The binder in this exercise covers a largely hydrophobic surface, formed mainly by β-strands and edged with polar residues, on a bacterial Wzt C-terminal domain-containing protein.

Target sequence: MFCENKTSFKNQTKFASVVVSPDKMKIGFTIESDTLSPDKVVGIFLRSTNKVNILTNYYLGNEFISFSPSGANFVYQSGCFEGICGLFVKNSETFAIKASLNNPEFADYRSQNAIFVRWISDNQVEYKLGTELKQESF

Starting minibinder, 71 residues: LLRLNLQDIVSMELVEDADGRLRLVFVIRSEGRLYRVVVDEDGWPRVADLDDDDDDDDDVIDPADFEIVVA

All structures here are computed, and so is every verdict on whether a change strengthens or weakens binding; none is measured. Each variant is made from the current lead, the best design so far, and compared with it.

## Variant 1

What does N5H, in the binder's first strand, do?

Prediction: Affinity rises, and this variant becomes the current lead. Neither Asn5 nor His5 touches the target steadily. Binder Val70 gains a contact with target Ile31, but the contacts do not show how the change helps.

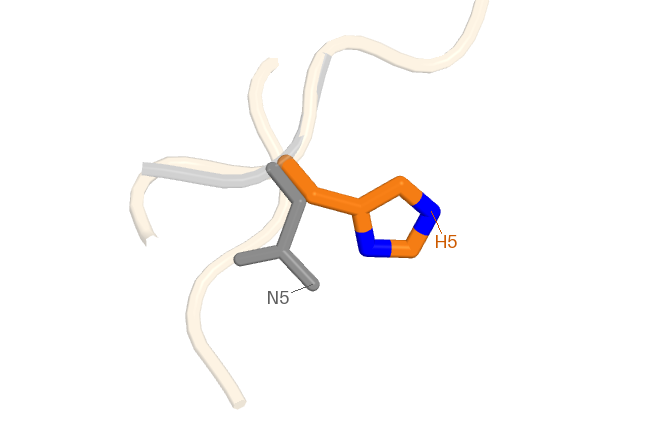
N5H, with no target residue near enough to draw; close-ups show the old side chain in gray, the new in orange and target residues in blue. The close-ups each come from a single predicted structure, whose polar contacts are dashed; the text follows the consensus of the predictions, so the two can differ.

## Variant 2

How do V10S, G43W, I68S and V70Y fare together?

Prediction: They come out far behind, with no reliable placement on the target. In the lead, binder Gly43 makes a backbone hydrogen bond with target Phe15, Ile68 rests on target Thr13, and Val70 sits among target Ile31, Val41, Ile54 and Tyr58. Large aromatics may crowd positions 43 and 70, though no single change can be blamed.

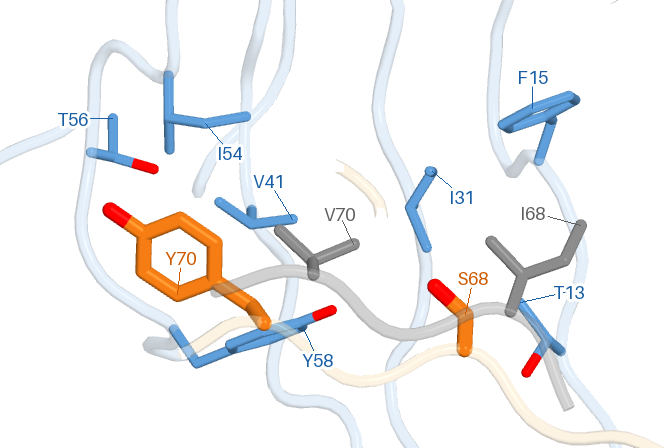
V70Y and I68S, with target Thr13, Ile31, Val41, Ile54 and Tyr58.

## Variant 3

What follows from Q7Y, M12Y, L22I and L24I?

Prediction: Affinity falls sharply. Binder Tyr12 keeps methionine's contacts and adds a hydrogen bond to the backbone of target Lys24. However, Ile24 trades target Phe15 for Val20, and binder Leu14 loses target Ile27. Positions 7 and 22 make little contact either way. Poorer hydrophobic fit may outweigh the new bond.

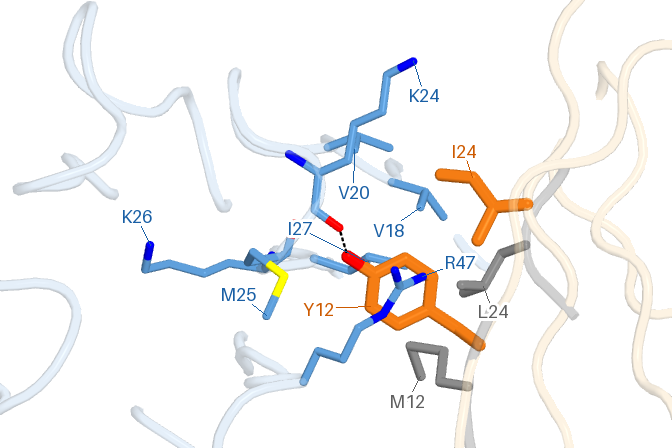
M12Y and L24I, with target Val18, Val20, Lys24, Ile27 and Arg47.

## Variant 4

What happens with L14D, in the binder's second strand?

Prediction: The change is very harmful. Leucine lies against target Val20, Lys24 and Ile27, whereas aspartate keeps only Lys24, through a salt bridge. An exposed ion pair competes with water and probably cannot repay the lost hydrophobic burial.

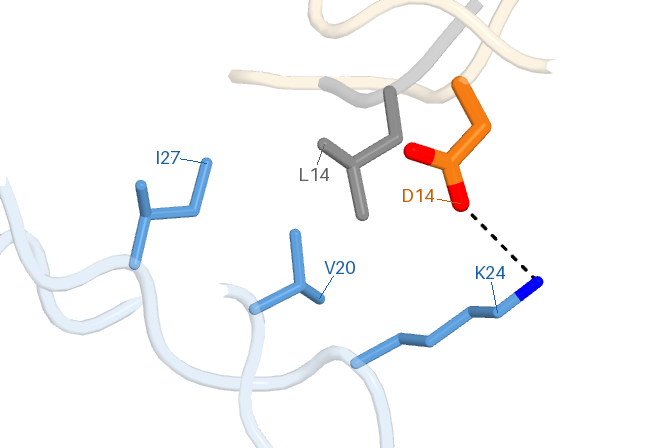
L14D, with target Val20, Lys24 and Ile27.

## Variant 5

Where do Q7N, M12A, E13S and W44R leave the design?

Prediction: It ends up well behind the lead. Binder Ala12 retains target Phe45 and the backbone hydrogen bond to Arg47 but no longer reaches Ile27. Trp44 lies along target Gln12, Thr13 and Lys14, while Arg44 only grazes Asn11 and Thr13. Positions 7 and 13 remain marginal, so the lost packing at 12 and 44 is the likelier cause.

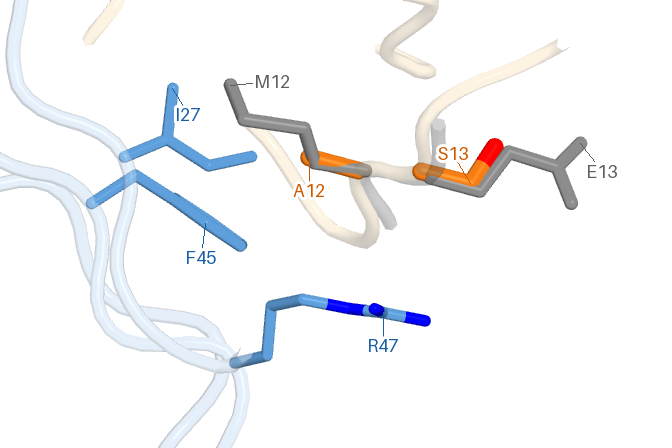
M12A and E13S, with target Ile27, Phe45 and Arg47.

## Variant 6

How does F26W, in the third strand, compare?

Prediction: Affinity drops. Both rings contact target Phe15, but binder Met12 loses its backbone hydrogen bond to target Arg47 while binder Val10 gains one to target Asn50. The larger ring may nudge the neighbouring strand out of its preferred position.

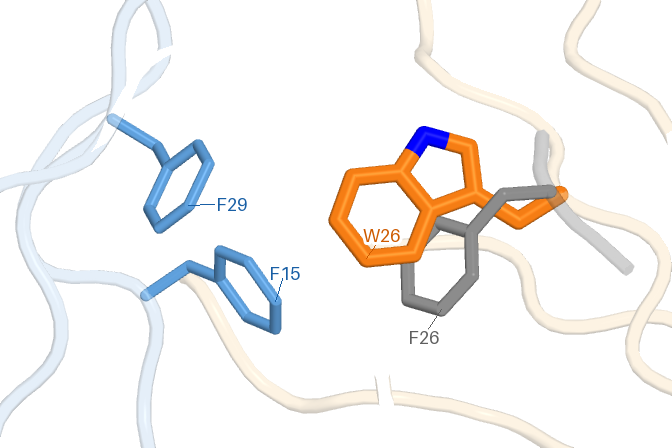
F26W, with target Phe15 and Phe29.

## Variant 7

What is the effect of Q7Y, I9M, G43L and W44K?

Prediction: The set is strongly harmful, and the model cannot settle on a bound arrangement. It replaces binder Ile9, which meets target Phe45 and Val52, along with the Gly43–Trp44 pair beside target residues 12–15. Glycine may be what lets the backbones approach closely, but its role is not isolated.

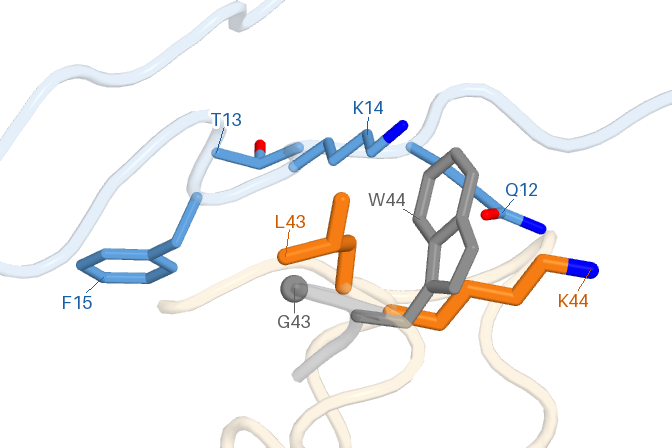
G43L and W44K laid onto the earlier design's pose, with target Gln12, Thr13, Lys14 and Phe15.

## Variant 8

What about I9A, W44R, P63V and V70R?

Prediction: The variant trails badly and has no dependable docking position. Binder Pro63 is peripheral in the lead, but Ile9, Trp44 and Val70 all lean on the target. Shrinking one and putting charges in place of the other two plausibly removes too much nonpolar contact.

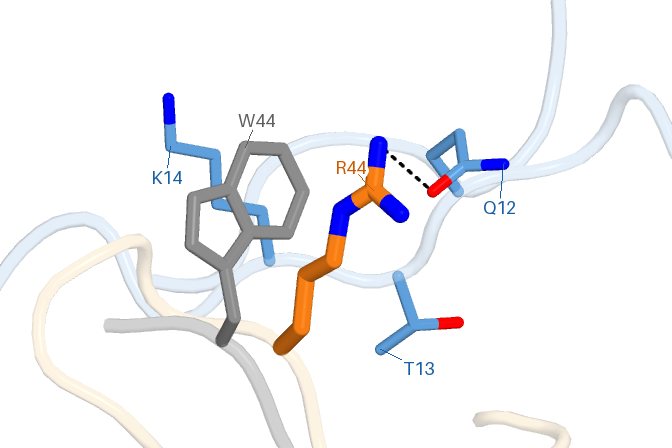
W44R, with target Gln12, Thr13 and Lys14.

## Variant 9

How do W44R and V70R perform alongside P45Y and P63D?

Prediction: Affinity falls steeply, and the binding geometry is uncertain. Binder Ile9 is intact this time, and both replaced prolines only brush the target. Suspicion falls on the arginines shared with the previous variant, although removing prolines can also loosen a backbone.

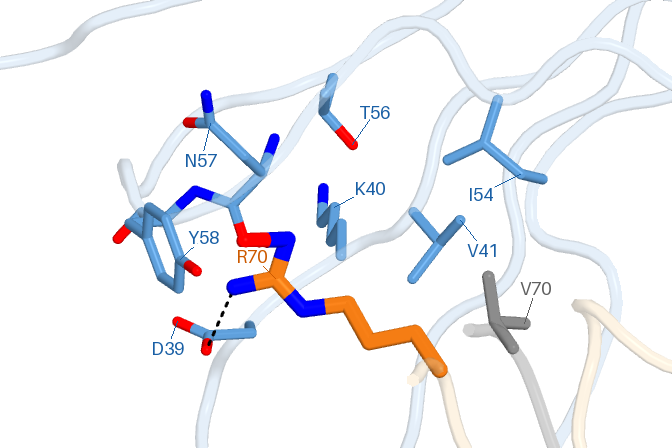
V70R, with target residues including Val41, Ile54 and Tyr58.

## Variant 10

What does V70M do near the binder's C-terminus?

Prediction: It is harmful. Methionine keeps target Val41 and Ile54 but gives up Ile31 and Tyr58. Elsewhere, target Phe29 swaps binder Leu6 for Met12, and binder Leu14 loses target Ile27. Compact, branched valine seems to fit here better than a longer chain.

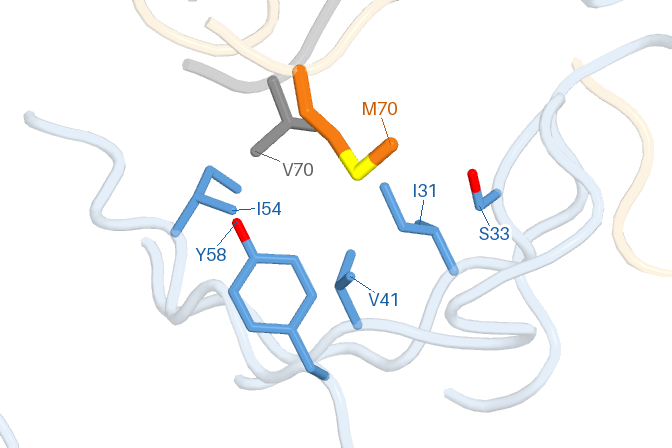
V70M, with target Ile31, Val41, Ile54 and Tyr58.

## Variant 11

How does the design respond to P45K, in the fifth strand?

Prediction: It comes out behind. Proline only skims target Thr13, whereas lysine lies against and hydrogen-bonds to target Asn11. The binder shifts, however: its Leu14 and Leu24 lose target Ile27, and its Leu6 loses target Phe29. New contacts from binder Met12 to target Phe29 and binder Leu14 to target Val18 apparently do not compensate.

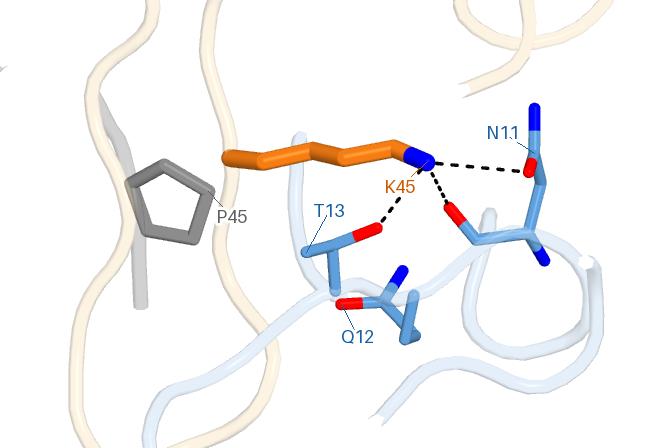
P45K, with target Asn11, Gln12 and Thr13.

## Variant 12

What results from pairing L14M with V60L?

Prediction: The pair is helpful and is carried forward as the current lead. Binder Met14 keeps target Val20 and Ile27 and exchanges Lys24 for Val18, giving it wholly hydrophobic partners. Position 60 has no lasting target contact before or after, while binder Phe66 gains target Gln12. Methionine's reach is a plausible explanation, but neither change is tried alone.

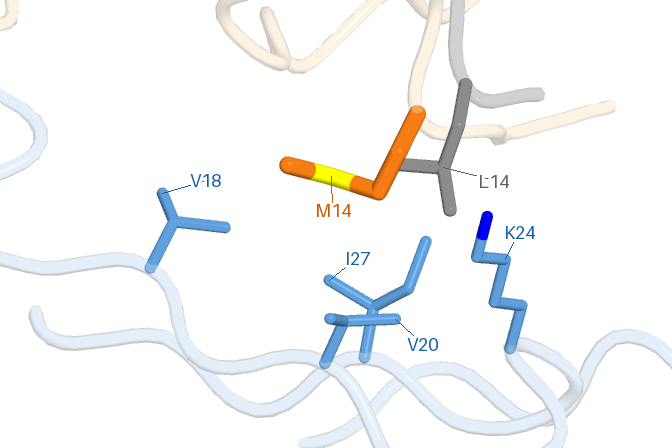
L14M, with target Val18, Val20, Lys24 and Ile27.

## Variant 13

What happens at position 26 with F26P?

Prediction: There is a large fall in affinity. Proline scarcely reaches target Phe15, against which phenylalanine rests, and it lacks the backbone NH used in strand pairing. Both losses may matter, despite a new contact between binder Leu6 and target Ile31. With F26W, this suggests a site sized for phenylalanine.

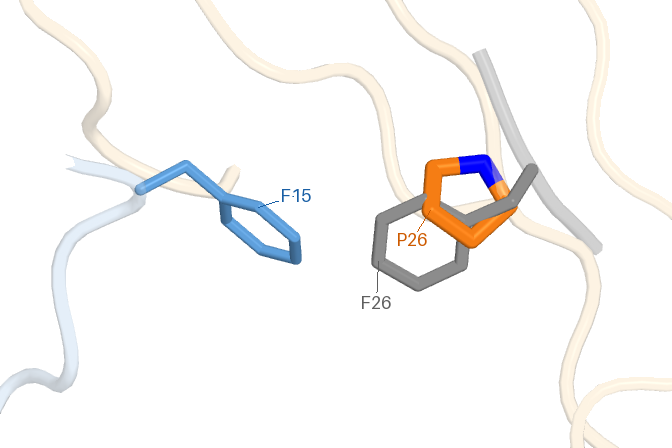
F26P, with target Phe15.

## Variant 14

How do I9V, E13D, A48R and A71Q work out?

Prediction: They come out ahead, and all four pass into the current lead. Binder Val9 keeps target Val52 but lets go of Phe45, and binder Leu6 loses target Phe29. Asp13 preserves the salt bridge that Glu13 makes with target Arg47 in the preceding lead. Positions 48 and 71 stay clear of steady contact. These contacts do not explain the gain.

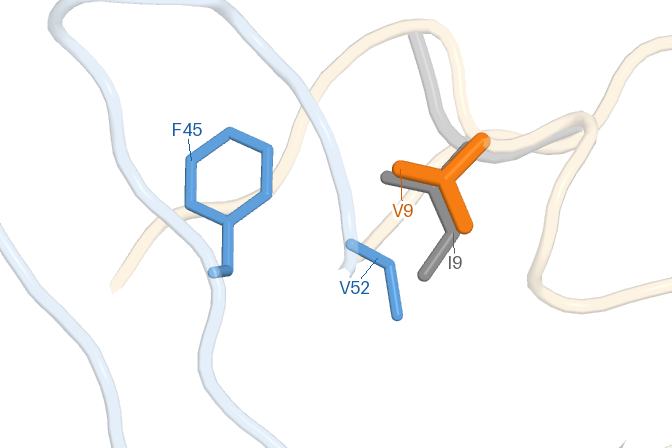
I9V, with target Phe45 and Val52.

## Variant 15

What does M12W bring to the second strand?

Prediction: Affinity declines. Tryptophan still meets target Ile27 and Phe45, and binder Val9 picks up Phe45 too, but position 12 loses its backbone hydrogen bond to target Arg47. The bulky ring may hold the backbone away from its partner.

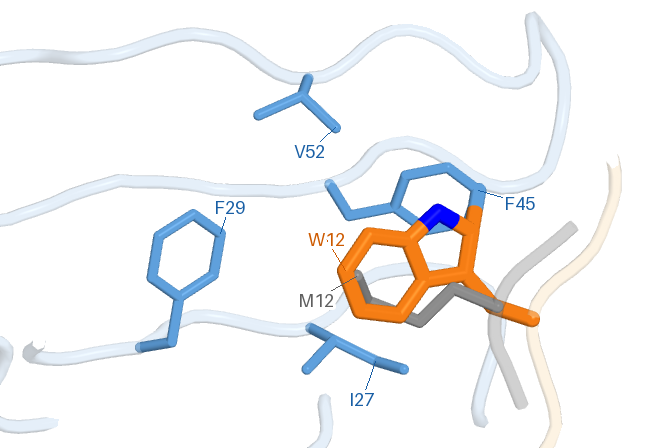
M12W, with target Ile27, Phe29, Phe45 and Val52.

## Variant 16

What is the outcome of V9A, M12D, D13G and M14E?

Prediction: Together they are highly harmful. Binder Asp12 has no stable partner, and Ala9 makes only glancing contacts. Glu14 takes over the salt bridge to target Arg47 from position 13, leaving target Val18, Val20 and Ile27. Binder Leu6 and Gln7 gain contacts, but as with L14D, an ion pair seems a poor substitute for hydrophobic packing.

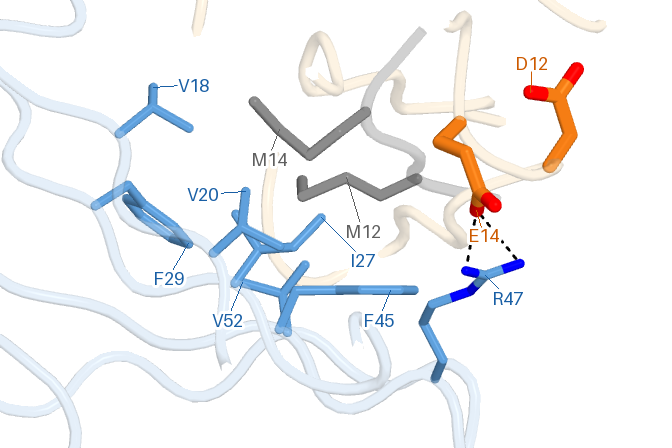
M14E and M12D, with target Val18, Val20, Ile27, Phe45 and Arg47.

## Variant 17

Where does L24Q with A64D stand?

Prediction: It lands far behind. Binder Gln24 keeps only Val18 of leucine's target partners, losing Phe15 and Ile27, and position 64 loses a faint touch on target Ser8. Binder Val9 gains target Phe45, but Met14 loses target Ile27, and the backbone hydrogen bonds to target Arg47 and Asn50 disappear. A polar amide in the hydrophobic cluster is the likelier culprit.

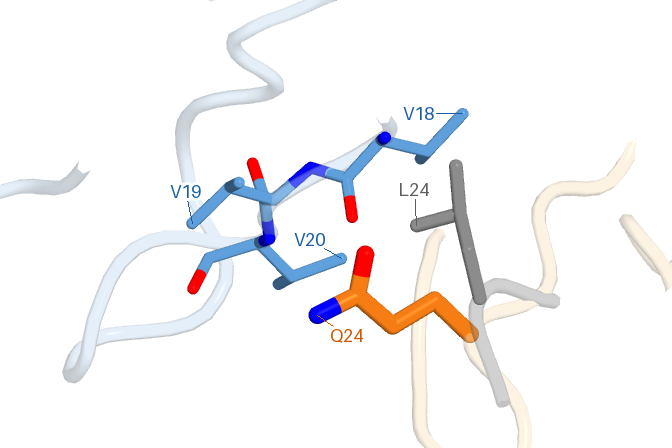
L24Q, with the old binder laid onto the new pose, beside target Val18, Val19 and Val20.

## Variant 18

What do M12N, L24R, G43K and E67I do together?

Prediction: Affinity drops heavily, and no trustworthy complex emerges. Binder Glu67 is marginal in the lead, but Met12 and Leu24 both meet target Ile27, and Gly43 pairs with target Phe15. Polar or charged replacements probably suit these sites poorly, though their effects cannot be separated.

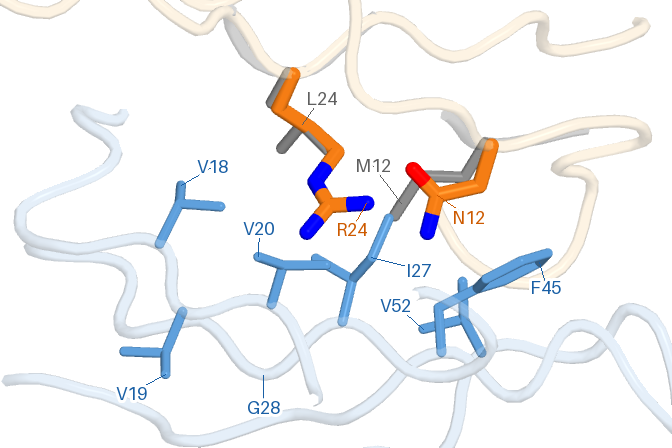
L24R and M12N laid onto the earlier design's pose, with target Val18, Val20, Ile27 and Phe45.

## The resulting design

The best design overall is variant 14, carrying N5H, I9V, E13D, L14M, A48R, V60L and A71Q. It comes out far ahead of the start in the prediction, and its interface is modelled with confidence.

Its sequence: LLRLHLQDVVSMDMVEDADGRLRLVFVIRSEGRLYRVVVDEDGWPRVRDLDDDDDDDDDLIDPADFEIVVQ

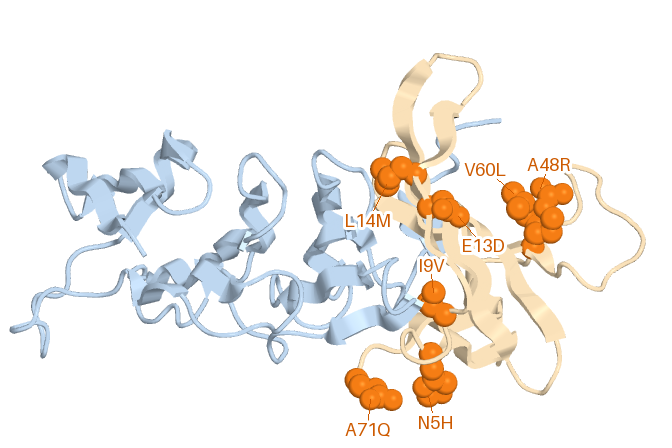
The whole final complex, with the target pale blue, the binder pale orange and side chains that differ from the start as orange spheres.

## What the target wants

The predictions favor well-fitted hydrophobic side chains over target Phe15, Val18, Val20, Ile27 and Phe45. On the binder, that means methionine at 12, methionine or leucine at 14, leucine at 24, phenylalanine at 26 and valine at 39. Valine or isoleucine at 9 covers target Val52, and valine at 70 suits target Ile31, Ile54 and Tyr58.

Around this centre, the favored design has backbone hydrogen bonds from binder Val10, Met12 and Gly43 to target Asn50, Arg47 and Phe15 respectively, and an acidic residue at 13 paired with Arg47. Binder Trp44, Pro45, Arg46, Pro63, Phe66 and Ile68 cover the target's stretch from Phe9 to Lys14. Gly43 and Trp44 look worth keeping, though they are only ever replaced alongside other changes.

The predictions disfavor tryptophan at binder positions 12 and 26, proline at 26, lysine at 45 and methionine at 70. They also weigh against polar or charged side chains in the hydrophobic centre, even when these bring a new salt bridge.